Biochemist: The target is 5-formyltetrahydrofolate cyclo-ligase from Thermoactinomycetaceae.

Target sequence: MGMGTEKDVLRVRLLEKRRGLDSVEAEKQSAGVCGVLGTEPRYREAGTVLFYMPHRGEVDVRPLMERSWREGKRVVLPRSVPRTRSLELYTIRSLDDLIRGAYGITEPRPSEARWIDPAEVEWAVVPGVGFDTNGYRLGYGAGYYDRFFAGPGTHVIRVGAAYTFQLVPTVHPEPHDQPMHAVATPGGILRPDRGEK

Starting minibinder: GPEEMLSELQPEFVLAAQVEMLRKARREGPEVLSGKSNEELKSAAASAIKRLFEEMDGAEITEEQVKAVLPERLDKAVEVLRAELQ

Folding the sequences together gives this model.
Amino acid sequence: MGMGTEKDVLRVRLLEKRRGLDSVEAEKQSAGVCGVLGTEPRYREAGTVLFYMPHRGEVDVRPLMERSWREGKRVVLPRSVPRTRSLELYTIRSLDDLIRGAYGITEPRPSEARWIDPAEVEWAVVPGVGFDTNGYRLGYGAGYYDRFFAGPGTHVIRVGAAYTFQLVPTVHPEPHDQPMHAVATPGGILRPDRGEK
Amino acid sequence: GPEEMLSELQPEFVLAAQVEMLRKARREGPEVLSGKSNEELKSAAASAIKRLFEEMDGAEITEEQVKAVLPERLDKAVEVLRAELQ
Repeated sequence: MGMGTEKDVLRVRLLEKRRGLDSVEAEKQSAGVCGVLGTEPRYREAGTVLFYMPHRGEVDVRPLMERSWREGKRVVLPRSVPRTRSLELYTIRSLDDLIRGAYGITEPRPSEARWIDPAEVEWAVVPGVGFDTNGYRLGYGAGYYDRFFAGPGTHVIRVGAAYTFQLVPTVHPEPHDQPMHAVATPGGILRPDRGEK
Repeated sequence: GPEEMLSELQPEFVLAAQVEMLRKARREGPEVLSGKSNEELKSAAASAIKRLFEEMDGAEITEEQVKAVLPERLDKAVEVLRAELQ
């Protein structure tokens, strides 16, 4: 079994667990994750923060988006550009600035007036299928976040948002994968040590 | 069109179809999947992808179109399904 197949088996396994997660439990864990994220100094200090819109059972970070608006932060969401596998970033001022895109994916309205340069983003919460104890993220396999953090978002402090079951010993990282600075679960924050030691 | 959209979003649809198939096997018995040939599993996956695609967007697509757009992805999906059921 090749390394790509091991990632795919792990994706399916974790997504099966996510599909089976009770909605009350998912809500409870999401609230815990938002609590952990909200205490992070880099989040508290940031004026411009990148979120994701939760879909398909992802950790629900909307409560922290609402807090971010109340605190006067600029809240930024990505719009996927599938042809280039890239992310375009837009500020939104409320959930009312979103439209239903193809296949039920909720996205910011494409608007040049609301576009934001990735250089202005300071902190990001990042979704995943899973995360490992070294901070590597397992996504859906399209590479959007890896490209972003390897390029225009290389400066962004990034924290994975995970249910307890999504933190695993390894996601079988590959050389070009971009790790998170931390992973937030309901139980707290994991900060992998990747320095030179 | 629908073929282009499926091609652009294929990882999510393939993964969702695989999860749907595994959950069925967990409920009904692994023979639902392990007793099928590779071609039967590819057709089942394509059928699941067709349903998920049509439910989310309402545009119609055929099993044959799914197989034509995603041939290598479906081959890999069968590999993954068999590995997970072992």

Structural biologist: All the structures and binding outcomes here are computed predictions, not measurements.

Biochemist: What does the binder mutation Ala16Glu do in the first round?

Structural biologist: Predicted binding is much stronger, making this the best design so far. Alanine, on the binder's first helix, only grazes target Arg19, whereas glutamate forms salt bridges with target Arg19 and Arg56. A longer, negative side chain probably suits this positive patch.

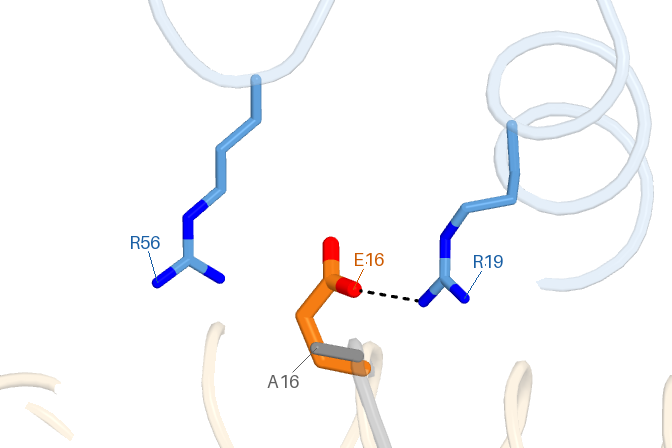
Ala16Glu beside target Arg19 and Arg56, with the old side chain gray, the new one orange and target residues blue. Only one of the repeated predictions is pictured each time, with dashes for its possible hydrogen bonds; some don't hold up in repeat predictions, and the text doesn't count them.

Biochemist: With that carried forward, what about Glu8Asp?

Structural biologist: Predicted binding is essentially unchanged, so glutamate stays. Either acid on helix 1 rests against target Pro82. The shorter one loses a backbone hydrogen bond to target Arg85, apparently at little cost.

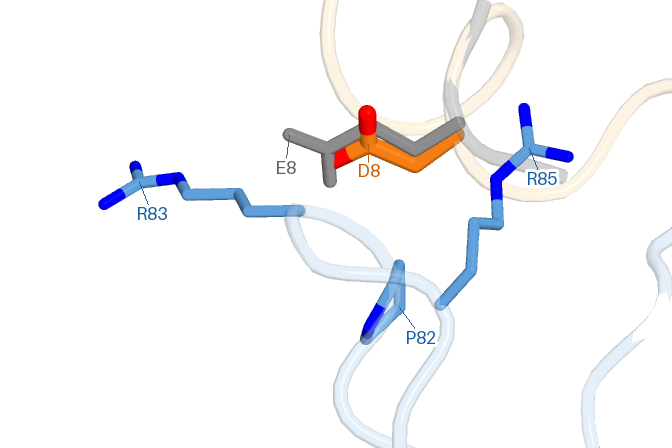
Glu8Asp with target Pro82, Arg83 and Arg85.

Biochemist: And Val80Ala, on helix 5?

Structural biologist: It greatly reduces predicted binding. Valine sits against Asp8, Val9 and Val12 on a target helix. Alanine may be too small to fill that space, but the variant cannot be placed reliably, so its contacts are unknown.

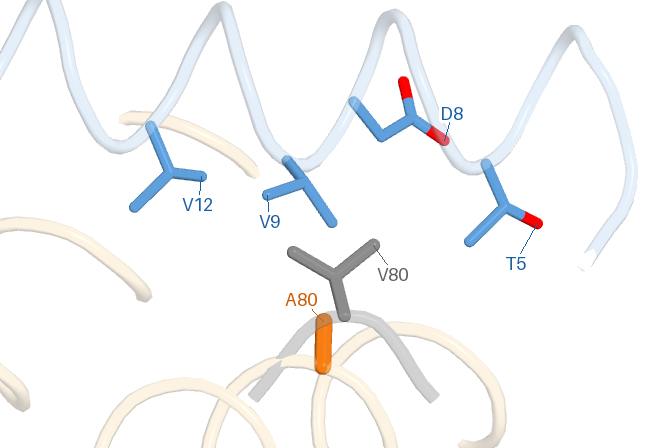
Val80Ala with target Thr5, Asp8, Val9 and Val12.

Biochemist: How do Glu16Gln, Arg23Asn and Glu84Tyr fare together?

Structural biologist: Predicted binding is far weaker. Binder Gln16 hydrogen-bonds to target Arg19 in place of the salt bridges, and Asn23 hardly reaches target Glu16 and Arg19. On helix 5, Tyr84 gives up a salt bridge to target Arg13 but hydrogen-bonds to target Glu16. Lost charge pairing is a plausible cause, though no mutation is isolated.

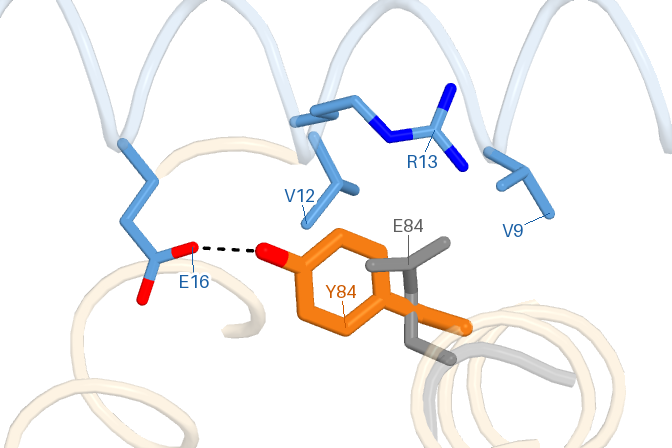
Glu84Tyr with target Val9, Val12, Arg13 and Glu16.

Biochemist: What about Arg23Trp with Val80Ala?

Structural biologist: Predicted binding falls sharply, and no dependable arrangement of the complex emerges. Binder Arg23 normally lies against target Glu16 and Arg19. Since Val80Ala is damaging alone, this says little about tryptophan.

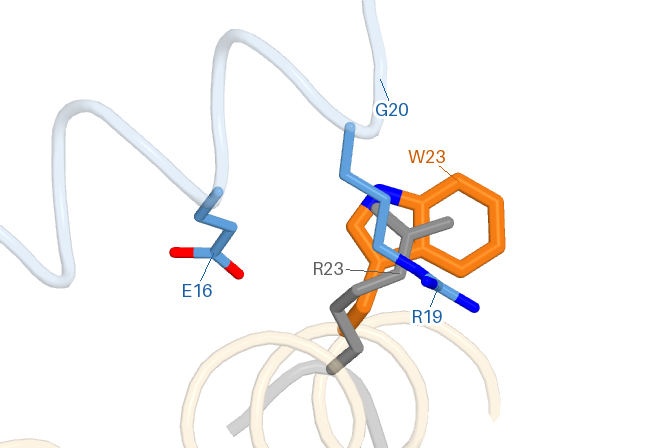
Arg23Trp with target Glu16, Arg19 and Gly20.

Biochemist: Suppose Glu8Asp comes with Leu15Ser?

Structural biologist: Predicted binding is weaker. The binder's leucine, on helix 1, nestles against target Arg11, Leu15 and Tyr140, while serine retains only Tyr140. Glu8Asp alone is neutral, so the lost hydrophobic packing is the likelier cause.

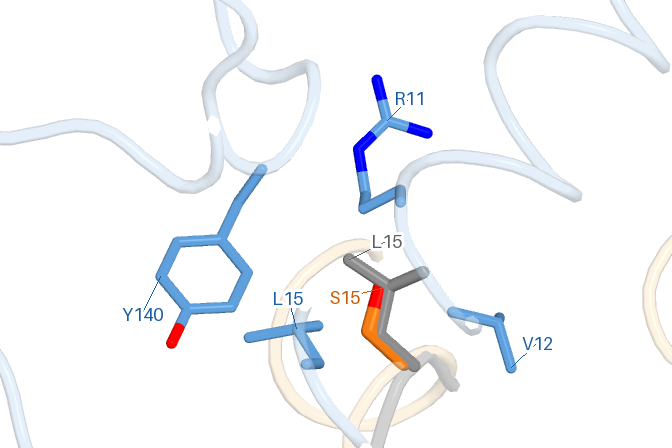
Leu15Ser with target Arg11, Val12, Leu15 and Tyr140.

Biochemist: What does Met56Gln do on helix 3?

Structural biologist: It leaves predicted binding about the same and is not kept. Methionine leans on target Arg56 and Tyr103. Glutamine holds the tyrosine contact and hydrogen-bonds to the arginine, seemingly an even trade.

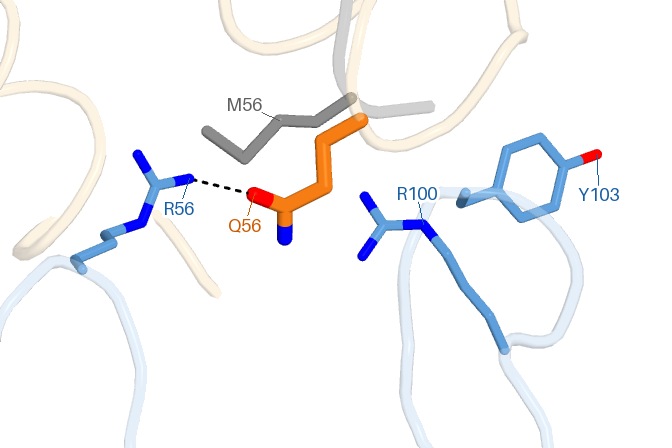
Met56Gln with target Arg56, Arg100 and Tyr103.

Biochemist: And Met56Gln together with Asp57Thr?

Structural biologist: Predicted binding is greatly improved, and both join the best design so far. Binder Asp57 has no lasting target contact, but threonine settles against target Tyr103. Binder Gln56 hydrogen-bonds to target Arg56 and the Tyr103 backbone, makes a backbone hydrogen bond to target Arg100, and touches target Gly104. Comparison with the previous round points to threonine, which may help seat glutamine against this loop.

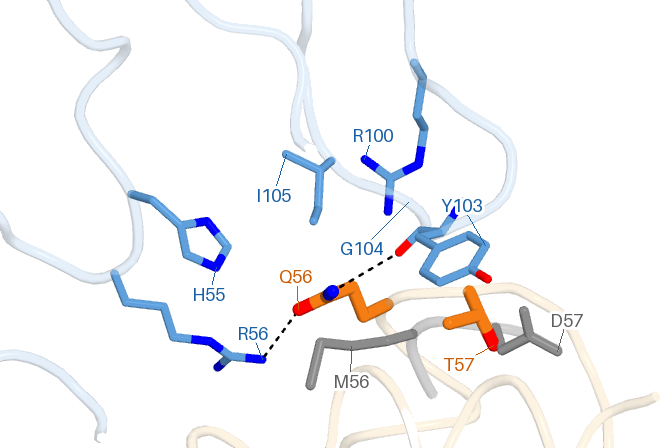
Met56Gln and Asp57Thr with target Arg56, Arg100, Tyr103 and Gly104.

Biochemist: From there, what happens with Glu12Trp, Leu22Tyr and Glu84Trp?

Structural biologist: Predicted binding is much reduced. On helix 1, Trp12 adds contact with target Arg56, and Tyr22 with target Glu16. However, binder Trp84 loses the packing and salt bridge with target Arg13, and binder Gln56 loses its bond to target Arg100. The bulky rings may together disturb the fit.

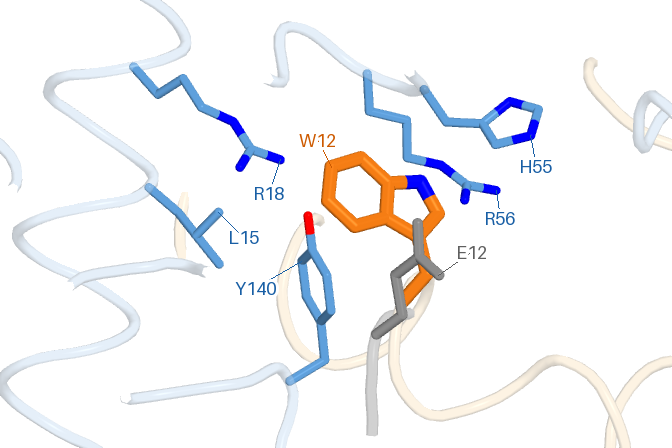
Glu12Trp with target Leu15, His55, Arg56 and Tyr140.

Biochemist: How does Phe13Asp fare?

Structural biologist: It makes predicted binding far weaker. Phenylalanine, on helix 1, only brushes target Arg56, while aspartate forms a salt bridge with it. Yet binder Gln56 loses its bonds to target Arg56 and Arg100, and binder Met5 leaves target Tyr103. The new charge may compete for an arginine that is already usefully engaged.

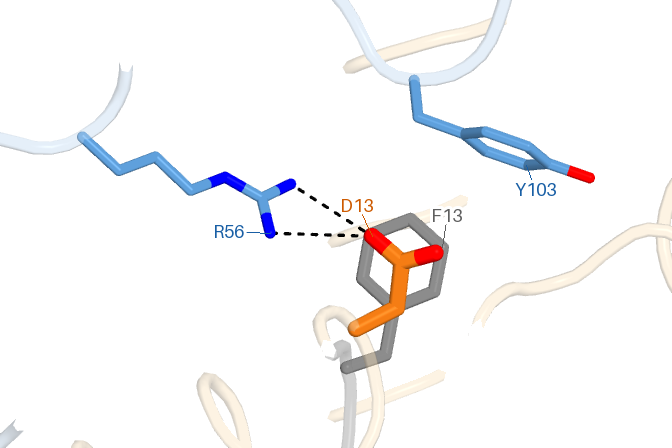
Phe13Asp with target Arg56 and Tyr103.

Biochemist: What about Glu8Arg, Glu12Asp and Leu22Phe?

Structural biologist: Predicted binding drops steeply. In the best design so far, Glu8 meets target Pro82 and Tyr103, Glu12 meets target Tyr140, and Leu22 meets target Val12. The variant has no trustworthy placement, so contacts cannot explain the drop.

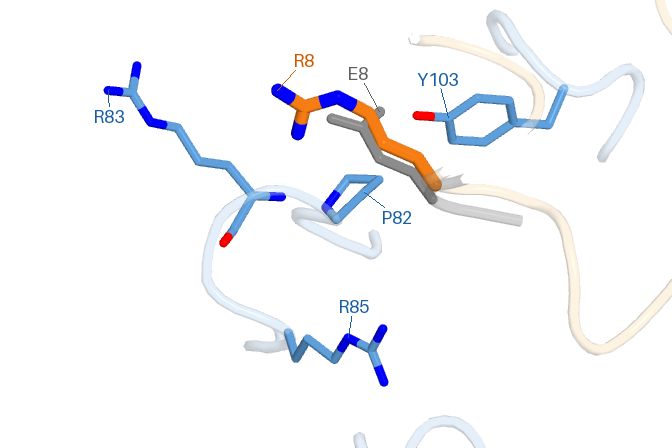
Glu8Arg with target Pro82, Arg83, Arg85 and Tyr103.

Biochemist: And Leu9Phe, Arg26Gly and Leu52Phe?

Structural biologist: Much weaker binding is predicted. Binder Phe9 keeps leucine's contact with target Tyr103 and adds target Ile105, while Phe52, on helix 3, scarcely reaches target Arg19. Binder Gly26 loses the packing and salt bridge with target Glu16 and could loosen helix 1, although any of the mutations may contribute.

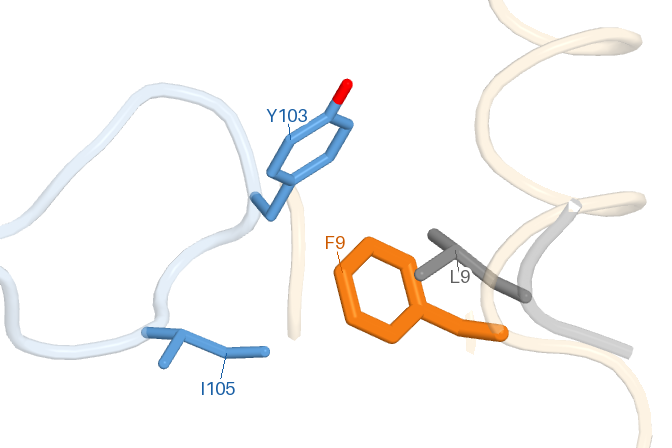
Leu9Phe with target Tyr103 and Ile105.

Biochemist: What comes of Ser7Asn, Glu8Asp and Glu16Arg?

Structural biologist: Predicted binding is severely reduced, and the binder's position becomes uncertain. Binder Ser7 only skims target Arg85, but binder Glu16 pairs with target Arg19 and lies against target Arg56. An arginine there would probably be repelled, though this round does not test it alone.

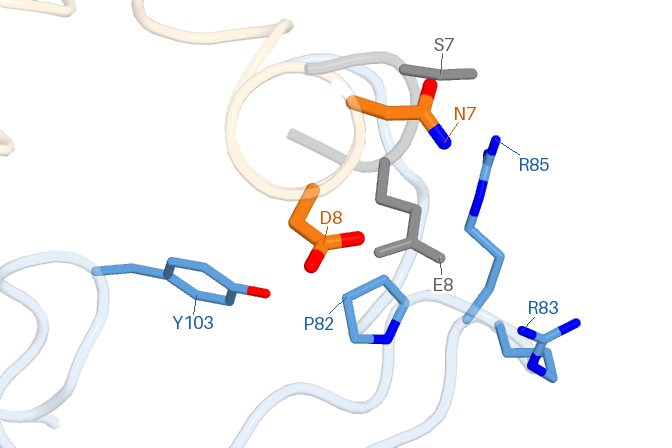
Glu8Asp and Ser7Asn with target Pro82, Arg83, Arg85 and Tyr103.

Biochemist: What does Gln18Tyr do on helix 1?

Structural biologist: It reduces predicted binding. Both side chains touch target Val12, so the local contacts offer no clear explanation. Elsewhere, binder Val80 loses target Asp8 and binder Glu79 gains a hydrogen bond to target Thr5, suggesting that helix 5 shifts.

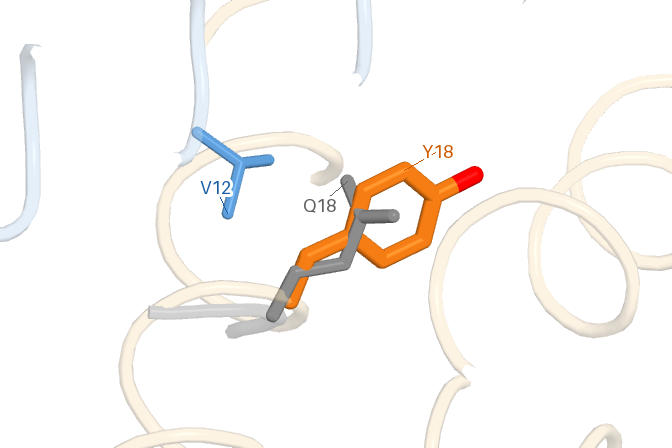
Gln18Tyr with target Val12.

Biochemist: How about Glu8Asp, Gln10Ala and Glu84Leu?

Structural biologist: Predicted binding is stronger, and this becomes the best design so far. Binder Asp8 preserves the contacts with target Pro82 and Tyr103, and binder position 10 has no persistent contact either way. Leu84 gives up the salt bridge to target Arg13 but still lies against target Val9 and Arg13, adding target Val12. Leucine may suit that partly hydrophobic surface, and alanine may steady helix 1, but their effects cannot be separated.

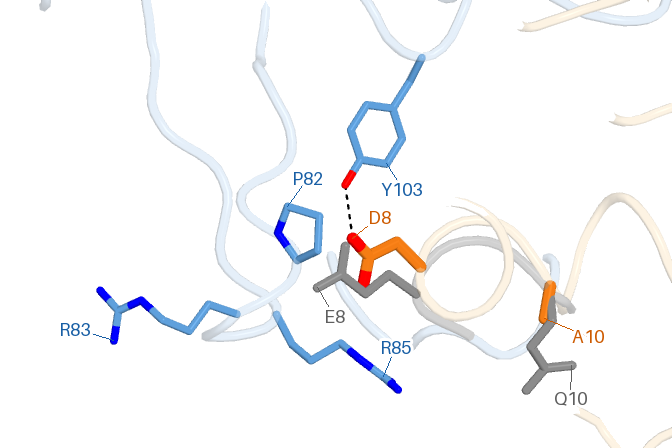
Glu8Asp and Gln10Ala with target Pro82, Arg83, Arg85 and Tyr103.

Biochemist: On that background, what do Arg23Lys and Gln56Tyr do?

Structural biologist: They weaken predicted binding greatly. Binder Lys23 stays near the positive charge of target Arg19 without arginine's packing. Binder Tyr56 still hydrogen-bonds to target Arg56 but loses target Arg100, Tyr103 and Gly104, and binder Thr57 also leaves Tyr103. Either loss could matter.

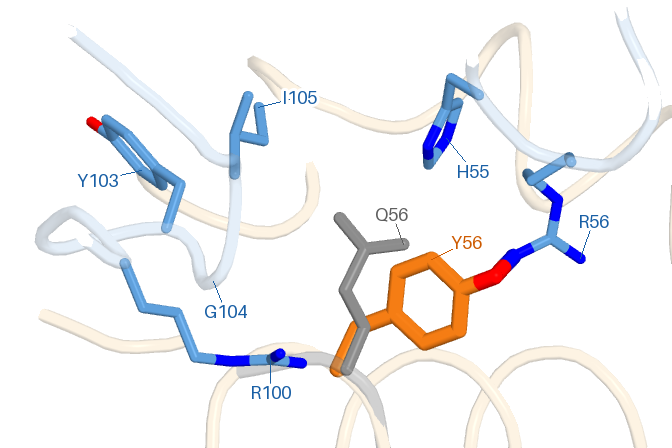
Gln56Tyr with target Arg56, Arg100, Tyr103 and Gly104.

Biochemist: And Leu84Ser?

Structural biologist: Predicted binding holds about level, so leucine stays. Serine exchanges packing against target Val9, Val12 and Arg13 for a backbone hydrogen bond to that arginine. Leucine's packing thus seems dispensable, which cautions against crediting it for the earlier gain.

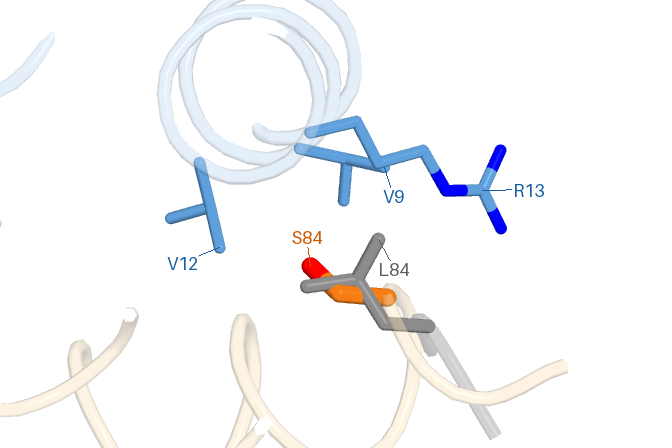
Leu84Ser with target Val9, Val12 and Arg13.

Biochemist: Which design is best overall?

Structural biologist: The one carrying Glu8Asp, Gln10Ala, Ala16Glu, Met56Gln, Asp57Thr and Glu84Leu. Its predicted binding is far stronger than the starting design's, and its interface is modelled with confidence.

Its sequence: GPEEMLSDLAPEFVLEAQVEMLRKARREGPEVLSGKSNEELKSAAASAIKRLFEEQTGAEITEEQVKAVLPERLDKAVEVLRALLQ

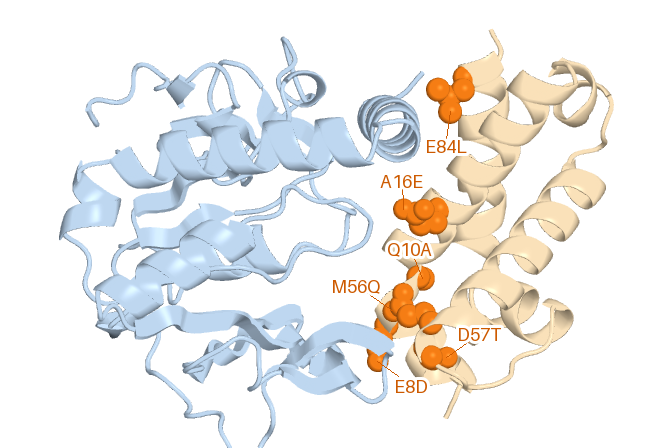
The whole final complex, with the target pale blue, the binder pale orange and side chains that differ from the start as orange spheres.

Biochemist: So what does this target want from a binder?

Structural biologist: The predictions most clearly favor glutamate at binder position 16, facing target Arg19 and Arg56, and threonine at 57 alongside glutamine at 56, engaging the target's Tyr103 loop. They also favor hydrophobic side chains against the target helix, namely binder Val80 and probably Leu15. Binder Arg26, paired with target Glu16, looks worth keeping, though it is only changed in combination. Binder position 8 accepts either acid, and 84 accepts leucine or serine.

The predictions disfavor shrinking binder Val80 or Leu15, placing aspartate at 13 or putting tyrosine at 18. Combinations that remove the negative charge at 16, or bring large rings to 56 or 84, also fare poorly. A new contact, even a salt bridge, seems to help only when the surrounding interface survives it.